# Side-chain substitutions in a minibinder against an Acinetobacter DUF7352 protein

Target, an Acinetobacter DUF7352 domain-containing protein: MKVVHKFPVTQAWEQTFEVSEGAQVLDIELSDGQPCVWMLIDLNAPKVPLTIFATHTGQLLQHEHGIYIKTLHVFNNLGQNIVTHFFRKP

Starting binder, 87 residues: MKTLKEVRNLLIDLILKFMKDKDSTIEEFEKAILEFLEKYANDKSLSEKTRKKVQYLKENFEHMIKLYPDDKSELQNDFLNIVMFIQ

Modelled complex:
């Protein structure tokens, strides 16, 4: 039995989620101004860590980049365009 | 004794100062940031972990100078975004 679940995500360089083994990252997008990740979750699979990397334009990667997910453009209250590139740790 | 968060906040303040100074050149900005990063990368009053993170920022910025040779505002914005989320 599978379901799509939404998790809040931040622009921190590294974040880890406890999700079903074999979970698939579908997209990262804004939901009511909050960056979120949507994952396809197997309700019968055991929970394991899944790590998402957030890299900013110009940033040197200190690890293998993993699997690209999405680039988000988020404007802050100063009008700065904060560009974040999200990857999934394999 | 300064923490990584305190060094980060000082660096953010320096970047913002240059962003407000429309008359400063890209070279003046680059020099100020490199001097800041060199100073704190070698500051023995900081933990080794903190100095390594500052050294990483210095190496990253040195690379970014080559990527943004003529675009002061883009260099400033992109480096600020990296610095803001260091942990």
């Amino acid at each position: 039995m599978k379901v799509v679940h939404k998790f809040p995500v931040t622009q921190a360089w590294e974040q880890t989620f406890e999700v079903s083994e074999g979970a698939q990252v579908l997209d990262i997008e804004l939901s009511d101004g909050q960056p979120c990740v949507w994952m396809l979750i197997d309700l019968n699979a055991p929970k394991v860590p899944l790590t998402i990397f957030a890299t900013h334009t110009g940033q040197l990667l200190q690890h293998e980049h993993g699997i690209y997910i999405k680039t988000l453009h988020v404007f802050n209250n100063l009008g700065q365009n904060i560009v974040t590139h999200f990857f999934r740790k394999p | 004794m300064k923490t990584l968060k305190e060094v980060r906040n000082l660096l953010i303040d320096l970047i913002l100062k240059f962003m407000k100074d429309k008359d400063s050149t890209i070279e003046e900005f680059e020099k100020a940031i490199l001097e800041f990063l060199e100073k704190y990368a070698n500051d023995k009053s900081l933990s080794e972990k903190t100095r390594k993170k500052v050294q990483y920022l210095k190496e990253n910025f040195e690379h970014m100078i080559k990527l943004y040779p003529d675009d002061k505002s883009e260099l400033q914005n992109d480096f600020l975004n990296i610095v803001m989320f260091i942990q």

The target site combined strand residues such as His56 and Ile82 with two loop stretches, Gln11 to Trp13 and Thr57 to Gln62. The binder faced it with helices 3 and 4 and a short tail. All structures and outcomes here are model predictions, plausible but never verified by experiment. Each mutant was built on and compared with the baseline, meaning the best design up to that point.

## Ile86Ala, Gln87Asn

The predicted effect of alanine in place of Ile86 and asparagine in place of Gln87 was an improvement in binding over the starting baseline. Ala86 still lay against target Trp13, and Asn87 hydrogen-bonded to the target Glu14 backbone, which glutamine had only grazed. Binder Leu57 and Ile82 also reached that tryptophan. Smaller tail residues may have allowed closer seating, and both were carried forward.

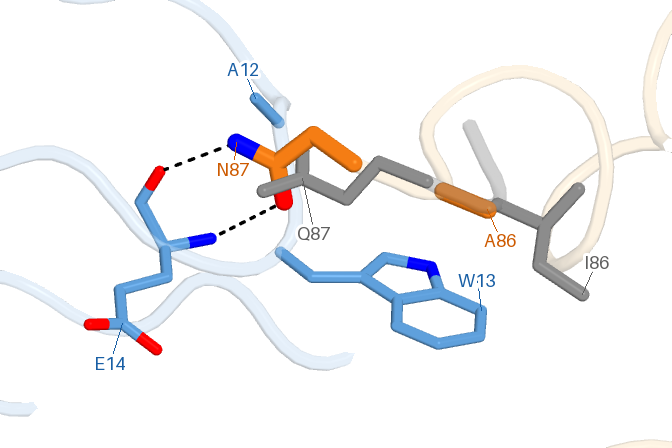
Ile86Ala and Gln87Asn beside target Ala12, Trp13 and Glu14, with old side chains gray, new ones orange and target residues blue. The close-ups each come from a single predicted structure, whose polar contacts are dashed; the text counts only contacts that most of the models share.

## Asp78His, Phe85Trp

Here histidine in place of Asp78 and tryptophan in place of Phe85 kept predicted binding about steady, so the baseline stayed. His78 found no lasting contact. The larger ring at 85 added target Ala12, Ala54, Thr84 and Phe86 but left target Ile82, while binder Asn60 lost its hydrogen bond to target Gly58. Gains and losses may have cancelled.

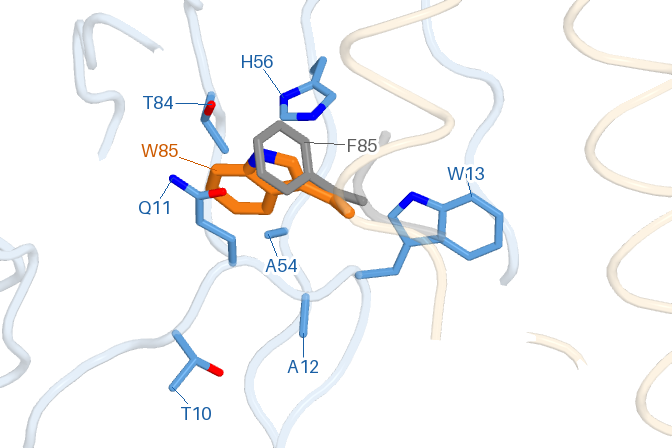
Phe85Trp among target Gln11, Ala12, Ala54, His56 and Thr84.

## Asp78Ser, Ile82Leu, Phe85Ala, Ala86Gln

With serine in place of Asp78, leucine of Ile82, alanine of Phe85 and glutamine of Ala86, predicted affinity was far below the baseline. No reliable complex emerged. Phe85 had covered target Gln11, His56 and Ile82, which a methyl group could hardly do, though the other substitutions may share the blame.

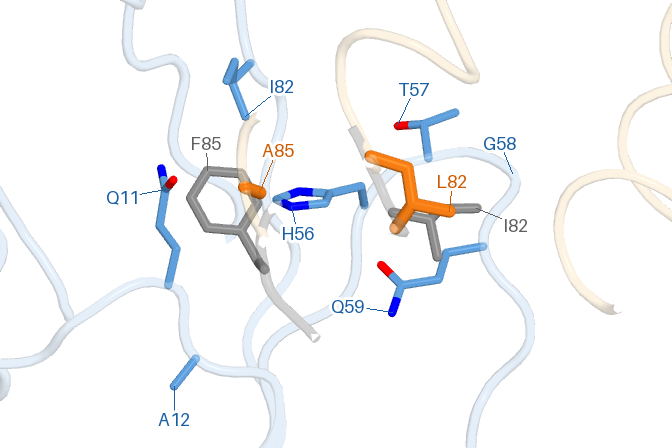
Ile82Leu and Phe85Ala near target Gln11, His56, Gly58 and Ile82.

## Ile65Lys, Val83Ala, Ala86Ile, Asn87Gln

Given lysine in place of Ile65, alanine of Val83, isoleucine of Ala86 and glutamine of Asn87, the binder was expected to bind far less tightly. Positions 65 and 83 stayed off the target. The restored tail kept its contacts, but binder Phe85 lost its backbone hydrogen bond to target Trp13, perhaps reflecting a shifted main chain.

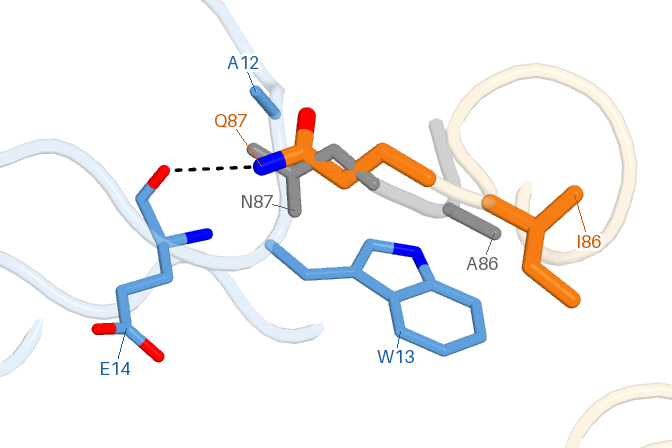
Ala86Ile and Asn87Gln beside target Ala12, Trp13 and Glu14.

## Asn81Leu, Phe85Trp

Next to the baseline, the mutant with leucine in place of Asn81 and tryptophan in place of Phe85 bound worse in the model. Leu81 added target His56, and Trp85 traded target Ile82 for Thr10 and Ala12. Binder Ile82 slipped off target Gly58, but the contacts offered no clear explanation.

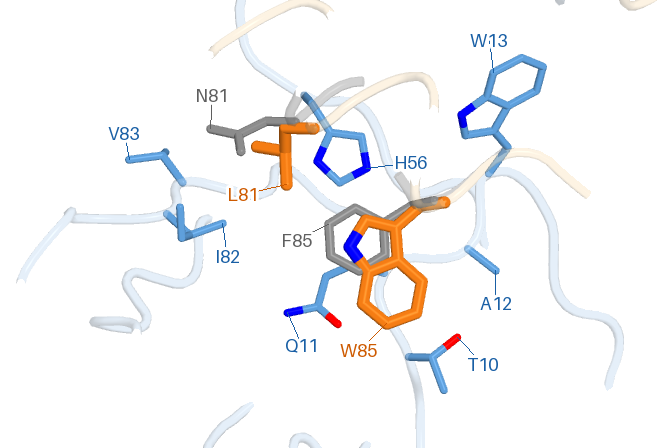
Asn81Leu and Phe85Trp near target Thr10, Gln11, His56 and Ile82.

## Leu57Gln, Ile82Leu

The computed effect of glutamine in place of Leu57 and leucine in place of Ile82 was a large reduction in binding. The model could not place this mutant with confidence. Both original residues had touched target Trp13, so adding polarity and changing the branching probably spoiled the hydrophobic fit around its ring.

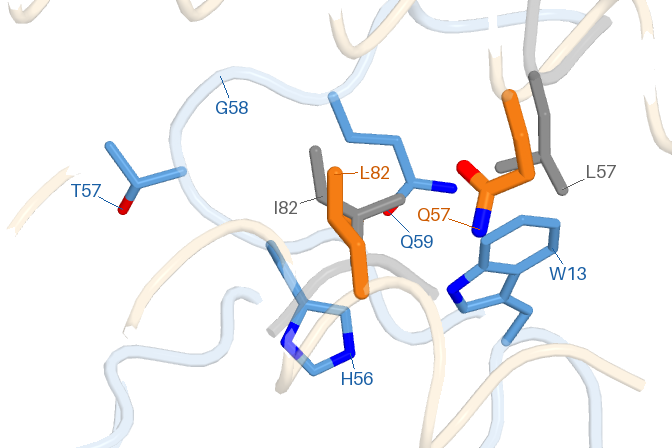
Leu57Gln and Ile82Leu near target Trp13, Gly58 and Gln59.

## Ala86Val, Asn87Leu

Here valine in place of Ala86 and leucine in place of Asn87 lowered predicted binding sharply, leaving no dependable pose. Leucine lacks the amide that suited Asn87 to the target Glu14 backbone, and branched valine may have crowded target Trp13.

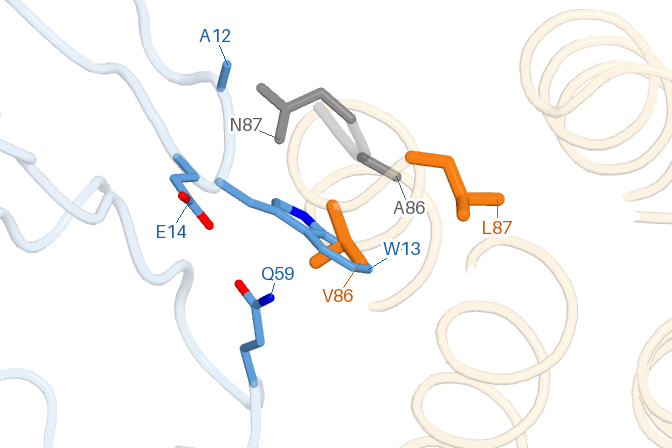
Ala86Val and Asn87Leu laid onto the earlier design's pose, beside target Ala12, Trp13 and Glu14.

## Tyr56Phe, Asn60Gln, His63Ser, Ile82Val

With phenylalanine in place of Tyr56, glutamine of Asn60, serine of His63 and valine of Ile82, predicted affinity was far lower. Lacking the hydroxyl, Phe56 made neither of tyrosine's hydrogen bonds, to target Gln59 and the target Leu60 backbone. Binder Gln60 and Val82 both lost target Gly58, while Ser63 kept its contact. A weakened hold on this loop was the likely cause.

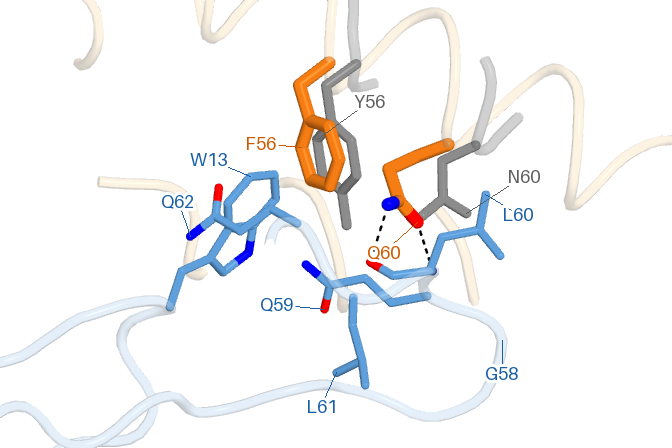
Tyr56Phe and Asn60Gln along target Gly58 to Gln62, with target Trp13.

## Met84Trp, Phe85Gln

After tryptophan went in place of Met84 and glutamine in place of Phe85, the binder was expected to bind less tightly. Trp84 made no stable target contact. Gln85 kept the backbone hydrogen bond but lost target Ile82, suggesting that a polar side chain covered this patch less well than a ring.

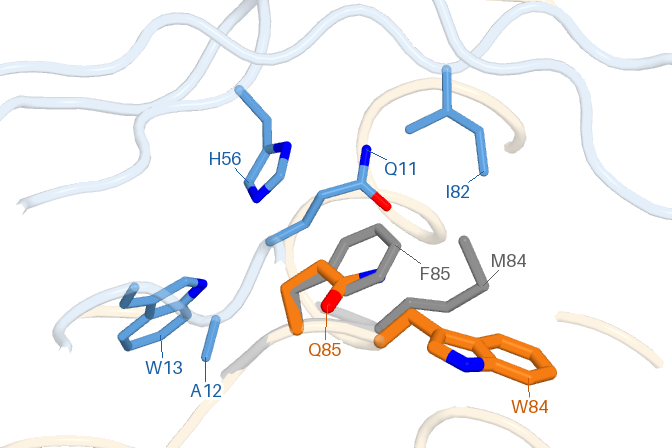
Met84Trp and Phe85Gln near target Gln11, His56 and Ile82.

## Asp78His, Asn81Leu, Val83Ala, Phe85Trp

Next to the baseline, the mutant with histidine in place of Asp78, leucine of Asn81, alanine of Val83 and tryptophan of Phe85 was predicted to bind better. All four were carried forward. Trp85 spread over target Gln11, Ala12, Ala54, His56 and Thr84, while Leu81 covered target His56 and Ile82. His78 only brushed the target and Ala83 stayed clear. Since Leu81 and Trp85 alone had fared worse, one or both of these neighbours apparently helped them fit.

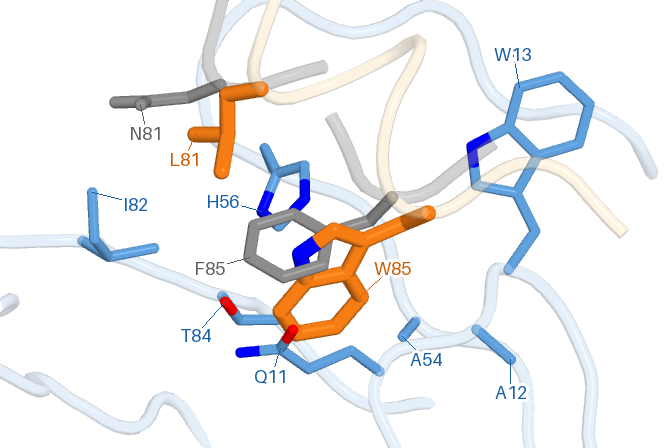
Asn81Leu and Phe85Trp among target Gln11, Ala54, His56, Ile82 and Thr84.

## Glu59Asp, Leu67Met, Leu81Asn, Ala86Ile

The modelled effect of aspartate in place of Glu59, methionine of Leu67, asparagine of Leu81 and isoleucine of Ala86 was a large reduction against the new baseline. Asp59 remained marginal and Met67 settled on target Gly58. Asn81 gained a hydrogen bond to target Asn76 but left target His56. That lost cover, or the bulkier tail, may have outweighed the gains.

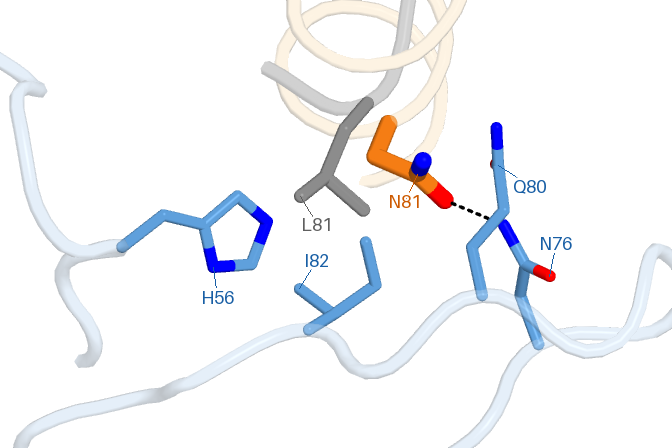
Leu81Asn near target His56, Asn76, Gln80 and Ile82.

## Ile12Val, Leu81Asn, Trp85Phe, Asn87Gln

Here valine in place of Ile12, asparagine of Leu81, phenylalanine of Trp85 and glutamine of Asn87 greatly lowered predicted binding. Val12 lay outside the interface. Packing shrank at 81 and 85, and binder residues 85 and 87 lost all their hydrogen bonds to the backbone of target Trp13 and Glu14, probably loosening the tail.

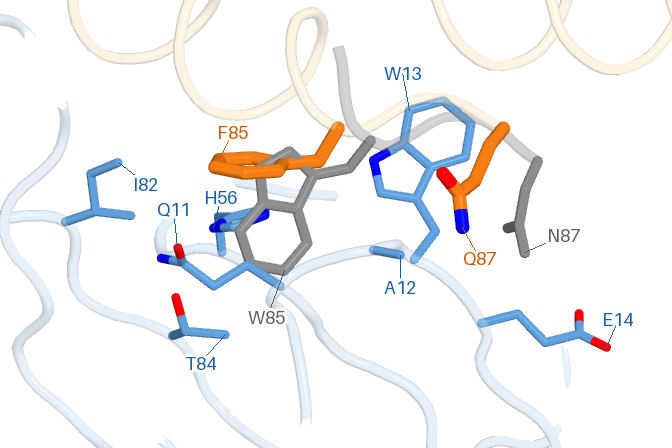
Trp85Phe and Asn87Gln near target Ala12, Trp13, Glu14 and His56.

## Leu81Asn, Trp85Phe

With just asparagine in place of Leu81 and phenylalanine in place of Trp85, predicted affinity was lower than the baseline's. Asn81 left target His56, and Phe85 gave up target Ala12, Ala54 and Thr84, though it touched target Ile82 and kept its backbone bond. His78 and Ala83 thus seemed to need the larger hydrophobic pair.

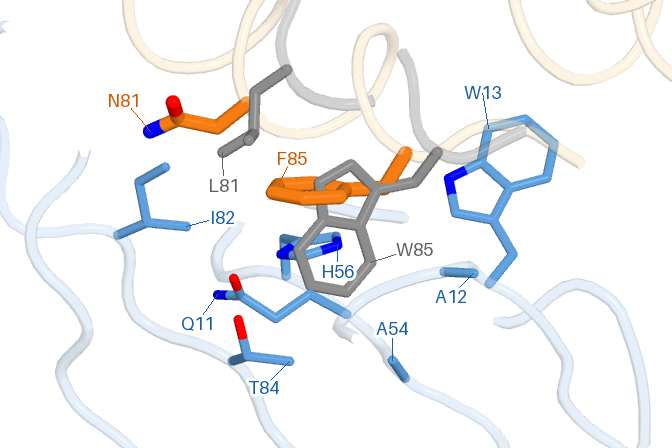
Leu81Asn and Trp85Phe among target Ala54, His56, Ile82 and Thr84.

## Tyr56Asn

With asparagine in place of Tyr56, the binder was expected to bind far less tightly, and no trustworthy pose was found. Tyrosine had rested on target Trp13, Leu60 and Gln62 while hydrogen-bonding to the loop. Asparagine was presumably too short to do both jobs.

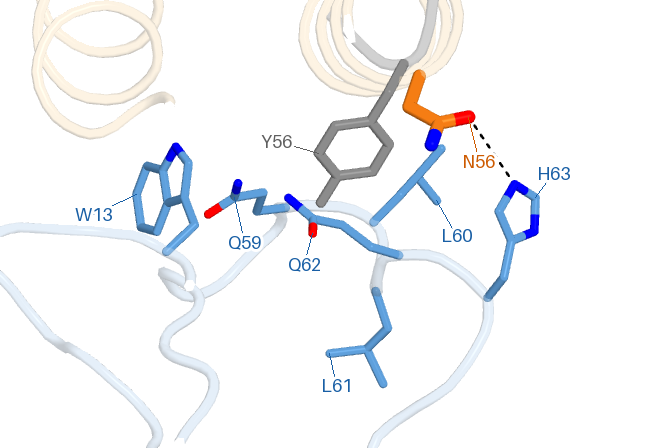
Tyr56Asn near target Trp13, Gln59, Leu60 and Gln62.

## Met64Gly

Next to the baseline, the mutant with glycine in place of Met64 bound better in the model, and it became the baseline. Neither residue held a steady target contact, but binder Leu67 and His78 now met target Gly58. Glycine usually destabilizes helices, yet removing the side chain may have let its neighbours approach the loop.

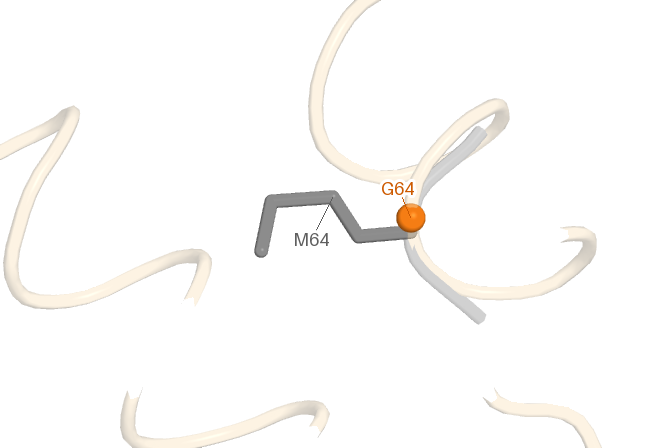
Met64Gly, with no target residue near enough to draw.

## Tyr56Met, Asn60Gln, Leu81Thr, Asn87Asp

The predicted effect of methionine in place of Tyr56, glutamine of Asn60, threonine of Leu81 and aspartate of Asn87 was a large reduction in binding, with no credible pose. All four positions had touched the target. Losing tyrosine's ring and hydroxyl might have sufficed, and aspartate also brought negative charge near target Glu14.

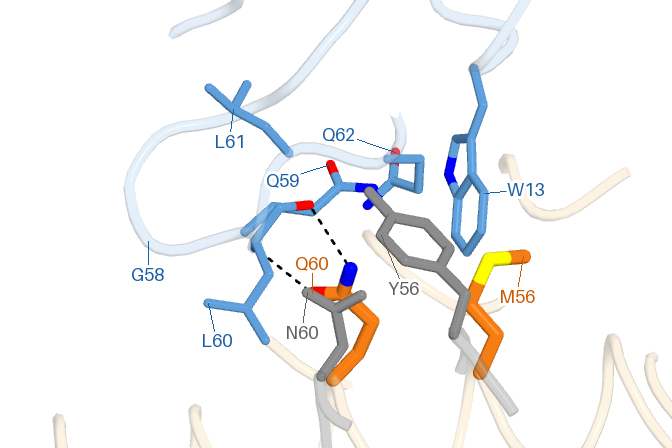
Tyr56Met and Asn60Gln near target Trp13, Gln59, Leu60 and Gln62.

## Asn9Asp, Asp13Asn

Here aspartate in place of Asn9 and asparagine in place of Asp13 left predicted binding about the same, and the baseline stayed. The swap moved a charge along helix 1, where neither position had a steady target contact before or after.

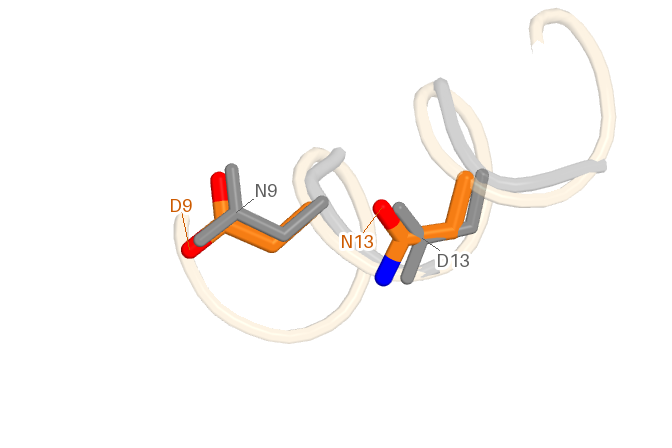
Asn9Asp and Asp13Asn, with no target residue near enough to draw.

## Trp85Phe, Asn87Gln

With phenylalanine in place of Trp85 and glutamine in place of Asn87, predicted affinity was far lower. Phe85 lost target Ala12, Ala54 and Thr84. Gln87 still touched target Ala12 but no longer bonded to the backbone of target Trp13 and Glu14, perhaps because its extra methylene misplaced the amide.

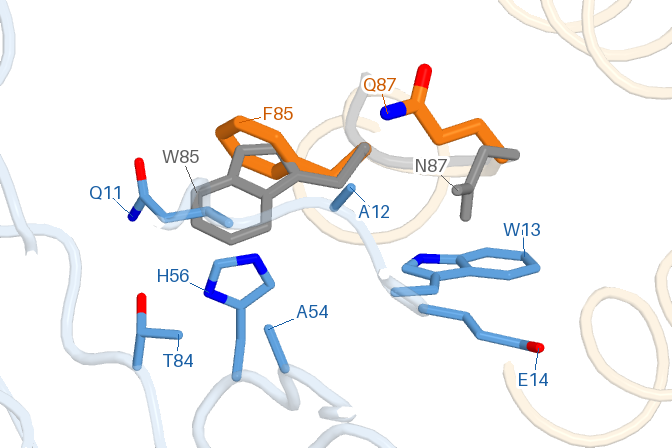
Trp85Phe and Asn87Gln near target Ala12, Trp13, Glu14, Ala54 and Thr84.

## The resulting design and what the target wanted

The best design overall was the Met64Gly mutant: MKTLKEVRNLLIDLILKFMKDKDSTIEEFEKAILEFLEKYANDKSLSEKTRKKVQYLKENFEHGIKLYPDDKSELQNHFLLIAMWAN

It also carried His78, Leu81, Ala83, Trp85, Ala86 and Asn87. Its modelled interface was confident, and it was predicted to bind far better than the start.

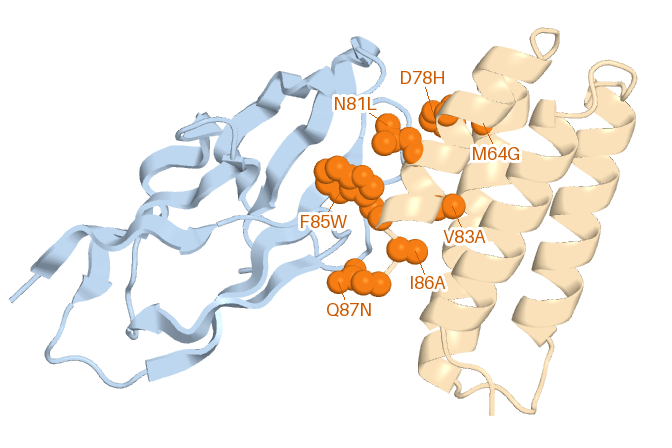
The final complex, with the target pale blue, the binder pale orange and side chains that differ from the start as orange spheres.

The predictions favored hydrophobic cover around target Trp13, supplied by binder Tyr56, Leu57, Ile82 and a small Ala86. Along the target's Gly58 to Gln62 loop they favored tyrosine at 56, for both ring and hydroxyl, a short amide at 60, and no side chain at 64. Around target His56 they favored leucine at 81 and tryptophan at 85, but only in the company of His78 and Ala83. At 87, asparagine suited the backbone of target Trp13 and Glu14.

The predictions argued against replacing Tyr56 or Ile82, small or polar residues at 85, branched residues at 86, and anything tried instead of Asn87. Only Tyr56Asn and Met64Gly were tested singly, so the other preferences rest on combinations.